Designing a nanobody against an AsnC/Lrp ligand binding domain

The target is a transcription regulator AsnC/Lrp ligand binding domain-containing protein from a marine metagenome.

Target sequence: MIGSGTITKFTIEEGGGQPEALVLVSADSSIDTSKVSLKLTKLNGIKKIYEITGQYDICVIIQAPTINEINVCIDDLRKISGVTDTNTVIILKTIS

Starting nanobody, numbered sequentially along the chain: EVQLVESGGGLVQPGGSLRLSCAASGYTISNYIMGWYRQAPGKGREFVAAIDTSGDTVYADSVKGRFTISRDNSKNTVYLQMNSLRAEDTAVYYCAAIKRYDFENPYWGQGTQVTVSS

Predicted starting complex, target first:
């Protein structure tokens, strides 16, 4: 298989191998947050959904084979009825 | 732990109907989001429908208006009523149980084949 030496030096090392993103989601206040959370279930790449407090209502963990696929998932997430705003954080490293 | 067994698949003509069942054992499904997924030959597994613990539902756009997911917690069973079936609905259909929106480790059934052809 591909050697890890030289190629590894030109790439970002990630725990677990696949890119991840954390997306903070604001939900329309006229819709129950749980209904928005359920609608997110249809998206590809969803790893975990949390309902949270504070500035945002939902936190979504996305994992996909490529950054492009993460971007597609985020774009689809923004189209979900009841989603009013998103803030995406790319996860550089998972500490385990 | 949850074991899931699907049934009700088969061969049906276009425009026909089938009702899939997914019987769970081990634990009650009342605390799980229950879902149906399908996998056609040469394709990845795709979302079909889900129903949460309160009974709210979500559907893939391709099946909305034709398929209905439901649950009967007293029978520990989830159903998928499939109407107006089309050739593109041909796939193996899988039941899934998802706890606490953790999609990394769903419980899967073994699948039931649905074939829509004349």
């Amino acid at each position: 298989m591909i050697g890890s030496g030289t190629i590894t030096k030109f790439t970002i090392e990630e725990g677990g191998g696949q890119p991840e993103a954390l997306v903070l989601v604001s939900a329309d206040s006229s819709i129950d947050t749980s209904k928005v959370s359920l609608k997110l279930t249809k998206l590809n790449g969803i790893k975990k959904i949390y309902e949270i407090t504070g500035q945002y209502d939902i936190c979504v963990i996305i994992q996909a084979p490529t950054i492009n696929e993460i971007n597609v998932c985020i774009d689809d997430l923004r189209k979900i009825s009841g989603v009013t705003d998103t803030n995406t954080v790319i996860i550089l490293k998972t500490i385990s | 732990e949850v074991q899931l067994v699907e049934s009700g698949g088969g061969l049906v003509q276009p425009g026909g109907s089938l009702r899939l069942s997914c019987a769970a054992s081990g634990y009650t499904i009342s605390n799980y989001i229950m879902g149906w997924y399908r996998q056609a030959p040469g394709k990845g597994r795709e979302f079909v429908a889900a129903i949460d613990t309160s009974g709210d539902t979500v559907y893939a756009d391709s099946v909305k208006g034709r398929f209905t997911i439901s649950r009967d917690n007293s029978k520990n069973t989830v159903y998928l009523q499939m109407n107006s079936l089309r050739a593109e609905d041909t796939a193996v259909y899988y039941c899934a149980a998802i706890k606490r929106y953790d999609f990394e480790n769903p419980y899967w059934g073994q699948g039931t084949q649905v074939t829509v052809s004349s």

All structures and binding outcomes here are computed predictions, not measurements.

Do D102Q and E104R together give the target a stronger partner than the starting design? No, a far weaker one is predicted. In the binder's CDR3, Asp102 lies against target Lys48, and Glu104 forms a salt bridge with target Lys47. The variant has no reliable pose. Removing two negative charges and adding a positive one beside these lysines is a plausible cause, though the swaps cannot be separated. The start remains the working design.

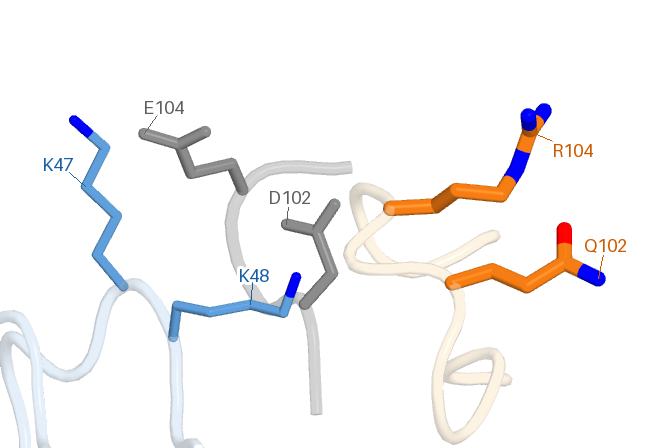
E104R and D102Q near target Lys47 and Lys48, overlaid on the earlier pose, with old side chains gray, new ones orange and target residues blue. Dashes in these pictures mark polar contacts in a single prediction; the text goes by what most predictions agree on, which may be fewer bonds.

Do D56L and E104D reduce the binder's affinity? Yes, they are predicted to reduce it, and both are dropped. Binder Asp104 preserves the salt bridge to target Lys47. In CDR2, however, Leu56 trades the aspartate's salt bridge with target Lys35 for packing against Lys35 and Leu38. That lost charge pair is the likelier cost.

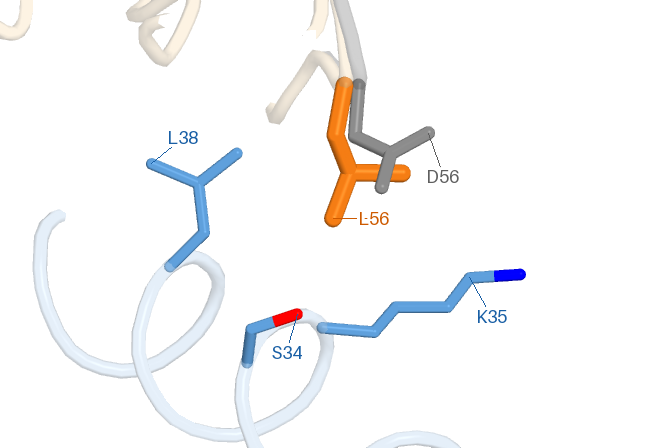
D56L beside target Ser34, Lys35 and Leu38.

Do Y101T and F103I tend to improve or spoil binding? They are predicted to spoil it badly, and neither stays. Binder Tyr101 rests on target Ser37, Leu38 and Ile49, and Phe103 on Thr41, Ile46, Lys47 and Ile49. Their backbones hydrogen-bond to Ile49 and Lys47 respectively, along a target strand. No dependable pose emerges with the replacements, perhaps because two short, beta-branched side chains cannot cover the same surface.

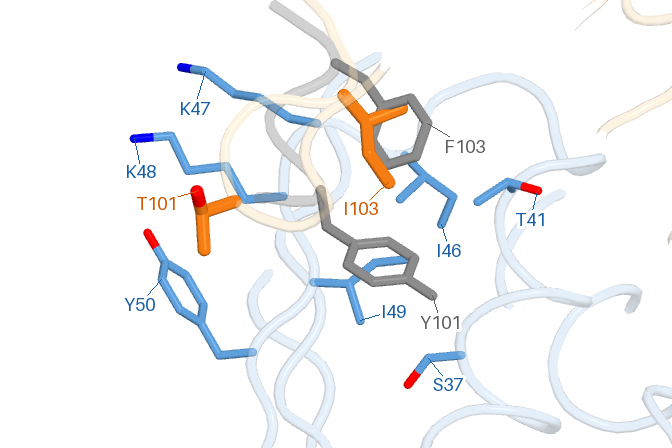
F103I and Y101T near target Ser37, Thr41 and the stretch from Ile46 to Tyr50.

How does R100H affect complex formation? It is predicted to leave it about the same. Binder Arg100, in CDR3, only grazes target Ile49, and histidine only grazes Lys48 and Ile49. Binder Val58 picks up a contact with target Lys42, but so peripheral a swap seems to matter little alone, and it is not kept.

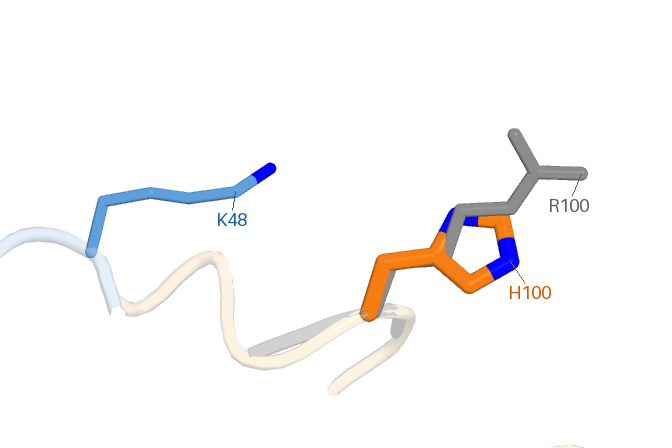
R100H near target Lys48, with the old binder overlaid on the new pose.

What would you expect from E104D by itself? Expect roughly unchanged binding. The shorter acid keeps the salt bridge and packing with target Lys47 and adds a backbone hydrogen bond to it, while binder Val58 again reaches target Lys42. Either acid seems to serve, which points to D56L as the liability in the earlier pair. The working design keeps Glu104.

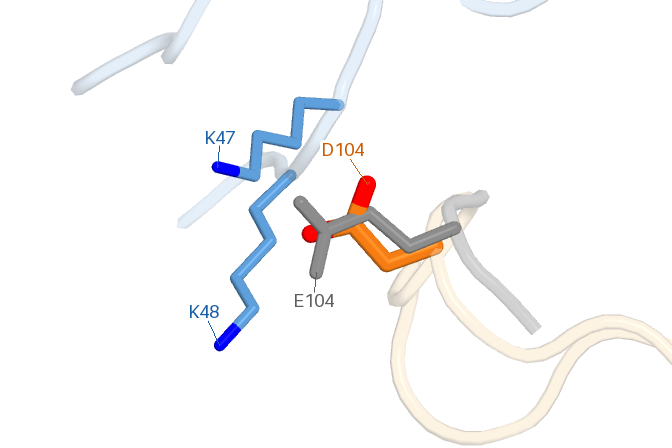
E104D beside target Lys47 and Lys48.

Does V58Y give the target a stronger partner than the working design? No, the prediction is a much weaker one. Binder Val58, in CDR2, sits against Leu38 and Lys39 on the target's helix. With tyrosine the complex cannot be placed with confidence, suggesting too little room for a large ring. Valine stays.

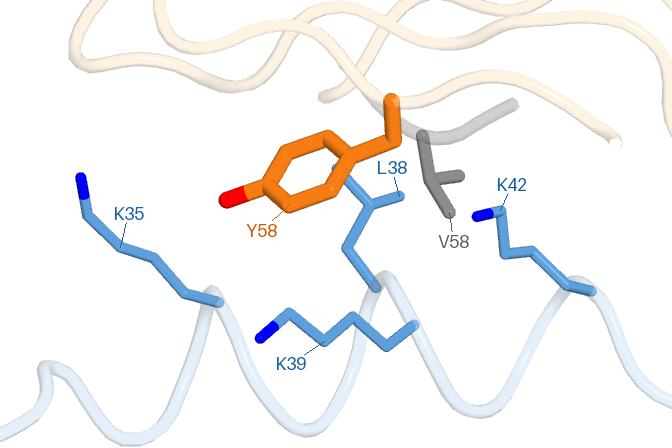
V58Y among target Lys35, Leu38, Lys39 and Lys42.

Does D102A reduce affinity? Yes, it is predicted to fall sharply, so the swap is rejected. Binder Asp102 merely leans on target Lys48, yet alanine leaves no trustworthy pose. That contact hardly explains so large an effect. The aspartate may help shape CDR3 or complement the nearby lysines.

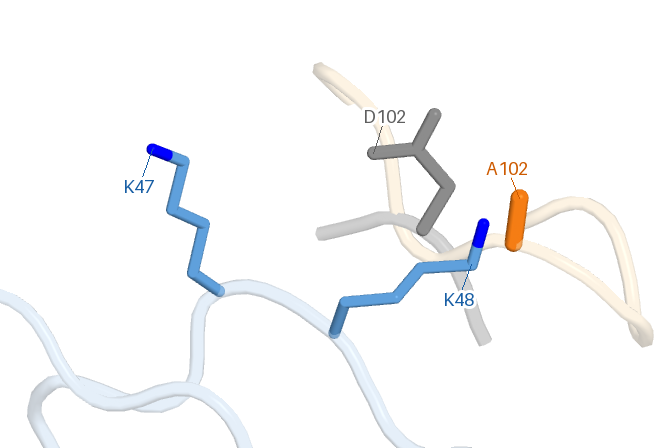
D102A near target Lys47 and Lys48, overlaid on the earlier pose.

Will V58P with Y101N improve or spoil binding? The pair is predicted to spoil it severely, with no credible pose, and is discarded. Proline could distort the binder's backbone where Val58 meets target Leu38 and Lys39. Asparagine lacks the broad ring that Tyr101 lays over target Ser37, Leu38 and Ile49. Either could be responsible.

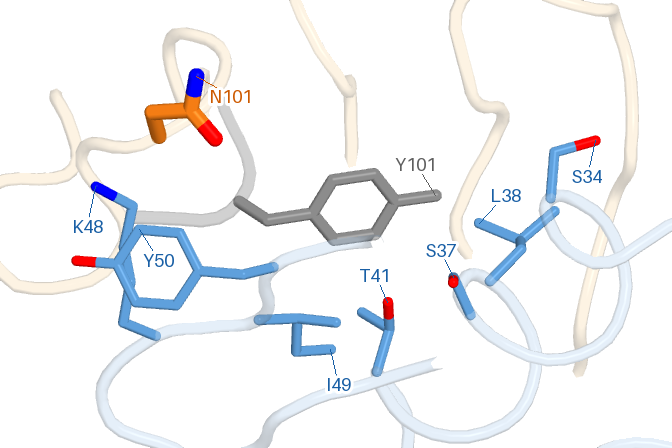
Y101N near target Ser37, Leu38, Thr41 and Ile49, overlaid on the earlier pose.

What do A50P and F103Q do to complex formation? It is predicted to be strongly disfavoured, so the working design stands. Binder Ala50, in CDR2, just brushes target Leu38 and Thr41, whereas Phe103 covers a patch that includes Ile46 and Ile49. The variant's pose is too uncertain to read. Proline may disturb the fold, and polar glutamine may suit those isoleucines poorly.

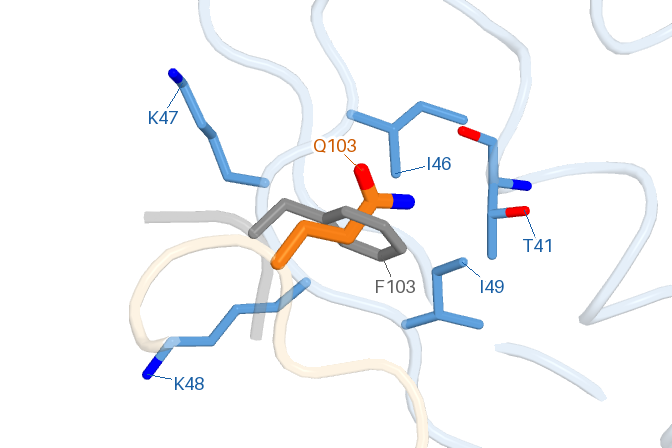
F103Q near target Thr41, Ile46, Lys47, Lys48 and Ile49.

What would you expect from A50H together with R100H? Expect stronger binding, probably. Where alanine scarcely reached, binder His50 packs against target Thr41 and hydrogen-bonds to it, and His100 now makes a backbone hydrogen bond to target Lys48. Binder Tyr101 shifts from target Leu38 to Thr41, Val58 gains Lys42, and Phe103 loses Ile49. Since R100H alone was neutral, His50 probably drives the gain, although it may need His100. Both enter the working design.

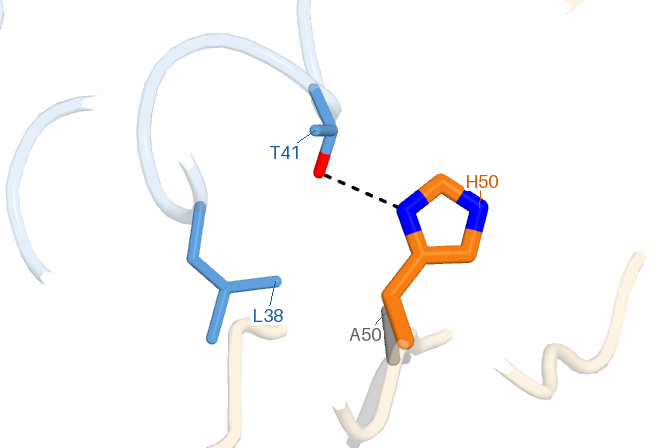
A50H beside target Leu38 and Thr41.

Does Y101Q make this working design a stronger partner? No, it is predicted to be weaker, and tyrosine is retained. Binder Gln101 only skims target Lys47, Lys48 and Ile49, giving up the packing on Ser37, Thr41 and Ile49 and the backbone bond to Ile49. Binder His100 also loses its bond to Lys48, though Phe103 regains Ile49. The ring appears to hold this part of CDR3 against the target.

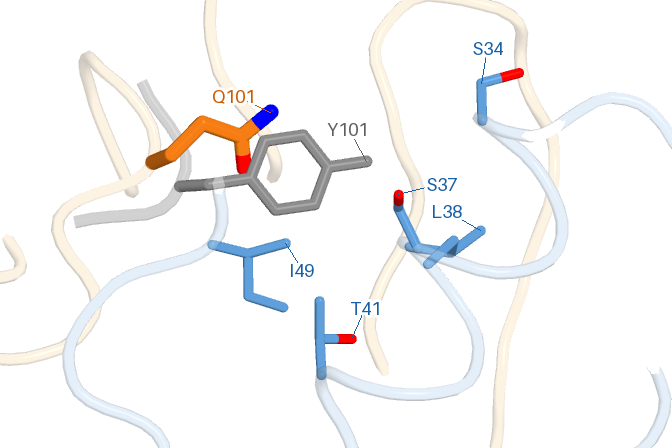
Y101Q near target Ser34, Ser37, Leu38, Thr41 and Ile49.

Do V58Y and F103W reduce affinity? Yes, a large drop is predicted, and both are set aside. They add bulk where binder Val58 meets target Leu38, Lys39 and Lys42 and where Phe103 meets Thr41 and Ile46, and no convincing pose results. V58Y was already very damaging alone, so this round says little about tryptophan.

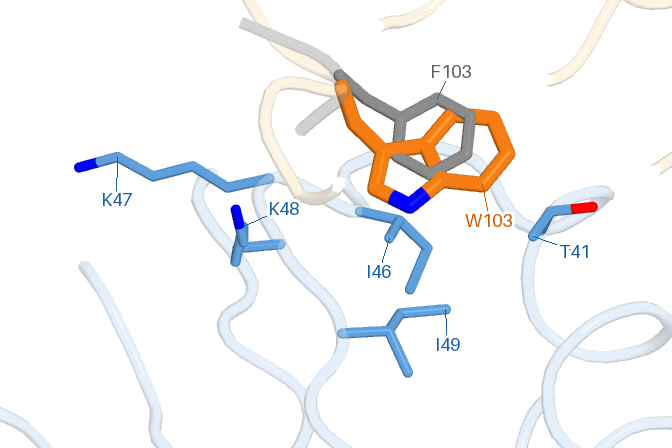
F103W near target Thr41, Ile46, Lys47, Lys48 and Ile49, overlaid on the earlier pose.

Do H50A and D56L tend to improve or spoil binding? They are predicted to spoil it greatly, and neither is adopted. Binder Ala50 loses the histidine's hydrogen bond and packing with target Thr41, and Tyr101 slips off Thr41 too. Leu56 again exchanges the salt bridge to target Lys35 for packing on Lys35 and Leu38. Binder Phe103 recovers Ile49, but the added nonpolar contacts seem a poor trade for two polar ones.

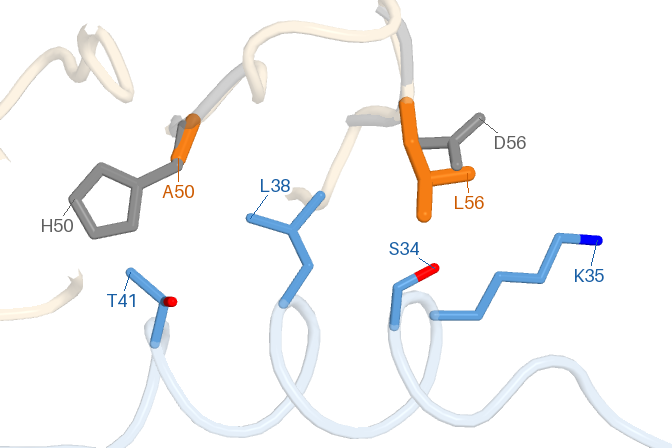
D56L and H50A near target Ser34, Lys35, Leu38 and Thr41.

What happens to complex formation with F103Y? It is predicted to be disfavoured, so the swap is dropped. Binder Tyr103 keeps the phenylalanine's contacts and adds packing on target Lys47 and Ile49, while Glu104 gains a backbone bond to Lys47. But binder His100 loses its bond to Lys48, and Tyr101 comes away from Ser37 and Thr41. The extra hydroxyl may push the loop into a position that costs its neighbours.

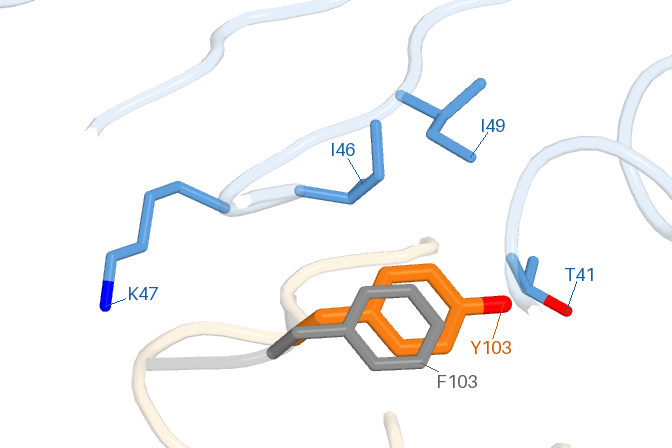
F103Y among target Thr41, Ile46, Lys47 and Ile49.

What would you expect from F103L? Expect stronger binding, most likely. Binder Leu103 keeps the packing on target Thr41 and Ile46 and the backbone bond to Lys47, and also reaches Ile49. Glu104 gains a backbone bond to Lys47, while Asp102 leaves Lys48. Tyrosine made similar gains, but leucine preserves the contacts of His100 and Tyr101, suggesting that a smaller nonpolar side chain fits without displacing them. Leu103 joins the working design.

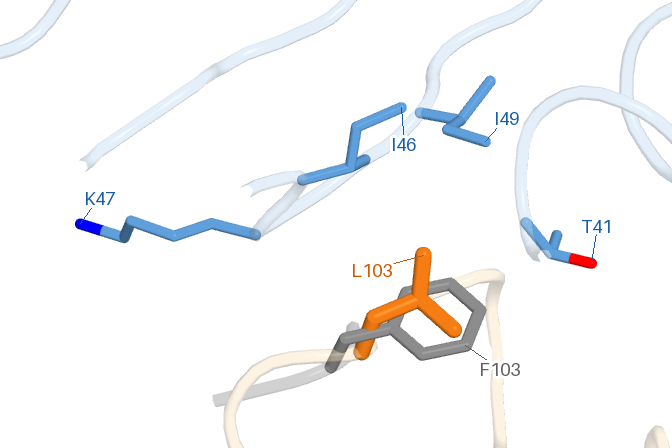
F103L among target Thr41, Ile46, Lys47 and Ile49.

Do D52Y and E104K give the target a stronger partner? No, a far weaker one is predicted, with no reliable pose, and neither is kept. Binder Asp52, in CDR2, lies against target Leu38, where tyrosine might crowd the helix. Lys104 replaces the salt bridge to target Lys47 with a likely repulsion. The two effects cannot be told apart.

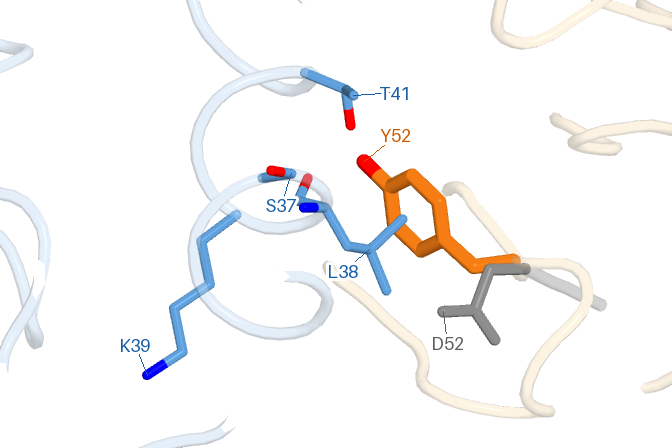
D52Y near target Ser37, Leu38, Lys39 and Thr41, overlaid on the earlier pose.

The best design overall carries A50H, R100H and F103L. It is predicted to bind far better than the start, with a confidently modelled interface.

Its sequence is: EVQLVESGGGLVQPGGSLRLSCAASGYTISNYIMGWYRQAPGKGREFVAHIDTSGDTVYADSVKGRFTISRDNSKNTVYLQMNSLRAEDTAVYYCAAIKHYDLENPYWGQGTQVTVSS

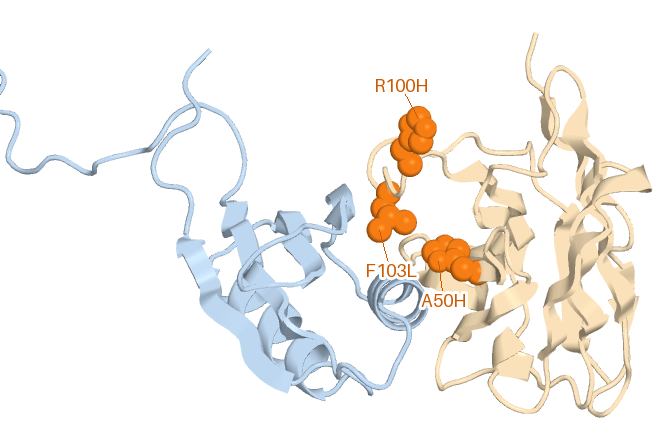
The final complex, with the target pale blue, the binder pale orange and side chains that differ from the start as orange spheres.

Along the target's strand from Lys47 to Ile49, the predictions favor a CDR3 held by backbone hydrogen bonds. They favor tyrosine at binder position 101, covering target Ser37, Thr41 and Ile49, and leucine at 103, against Thr41, Ile46 and Ile49. An acid at 104 pairs with Lys47, and Asp102 is worth keeping, though its role is unclear.

On the target's helix, they favor binder His50 hydrogen-bonding to Thr41, in company with His100, and a compact valine at 58 against Leu38, Lys39 and Lys42. Binder Asp52 rests on Leu38, while framework Phe47 and Asp61 meet Lys42 through packing and a salt bridge. Asp56 seems preferable to leucine, although its bridge to Lys35 is not among the final contacts.

The predictions argue against tyrosine at binder positions 58 or 103, glutamine at 101 and alanine at 102. Prolines in CDR2 and a positive charge at 104 also look risky, though these appeared only alongside other swaps.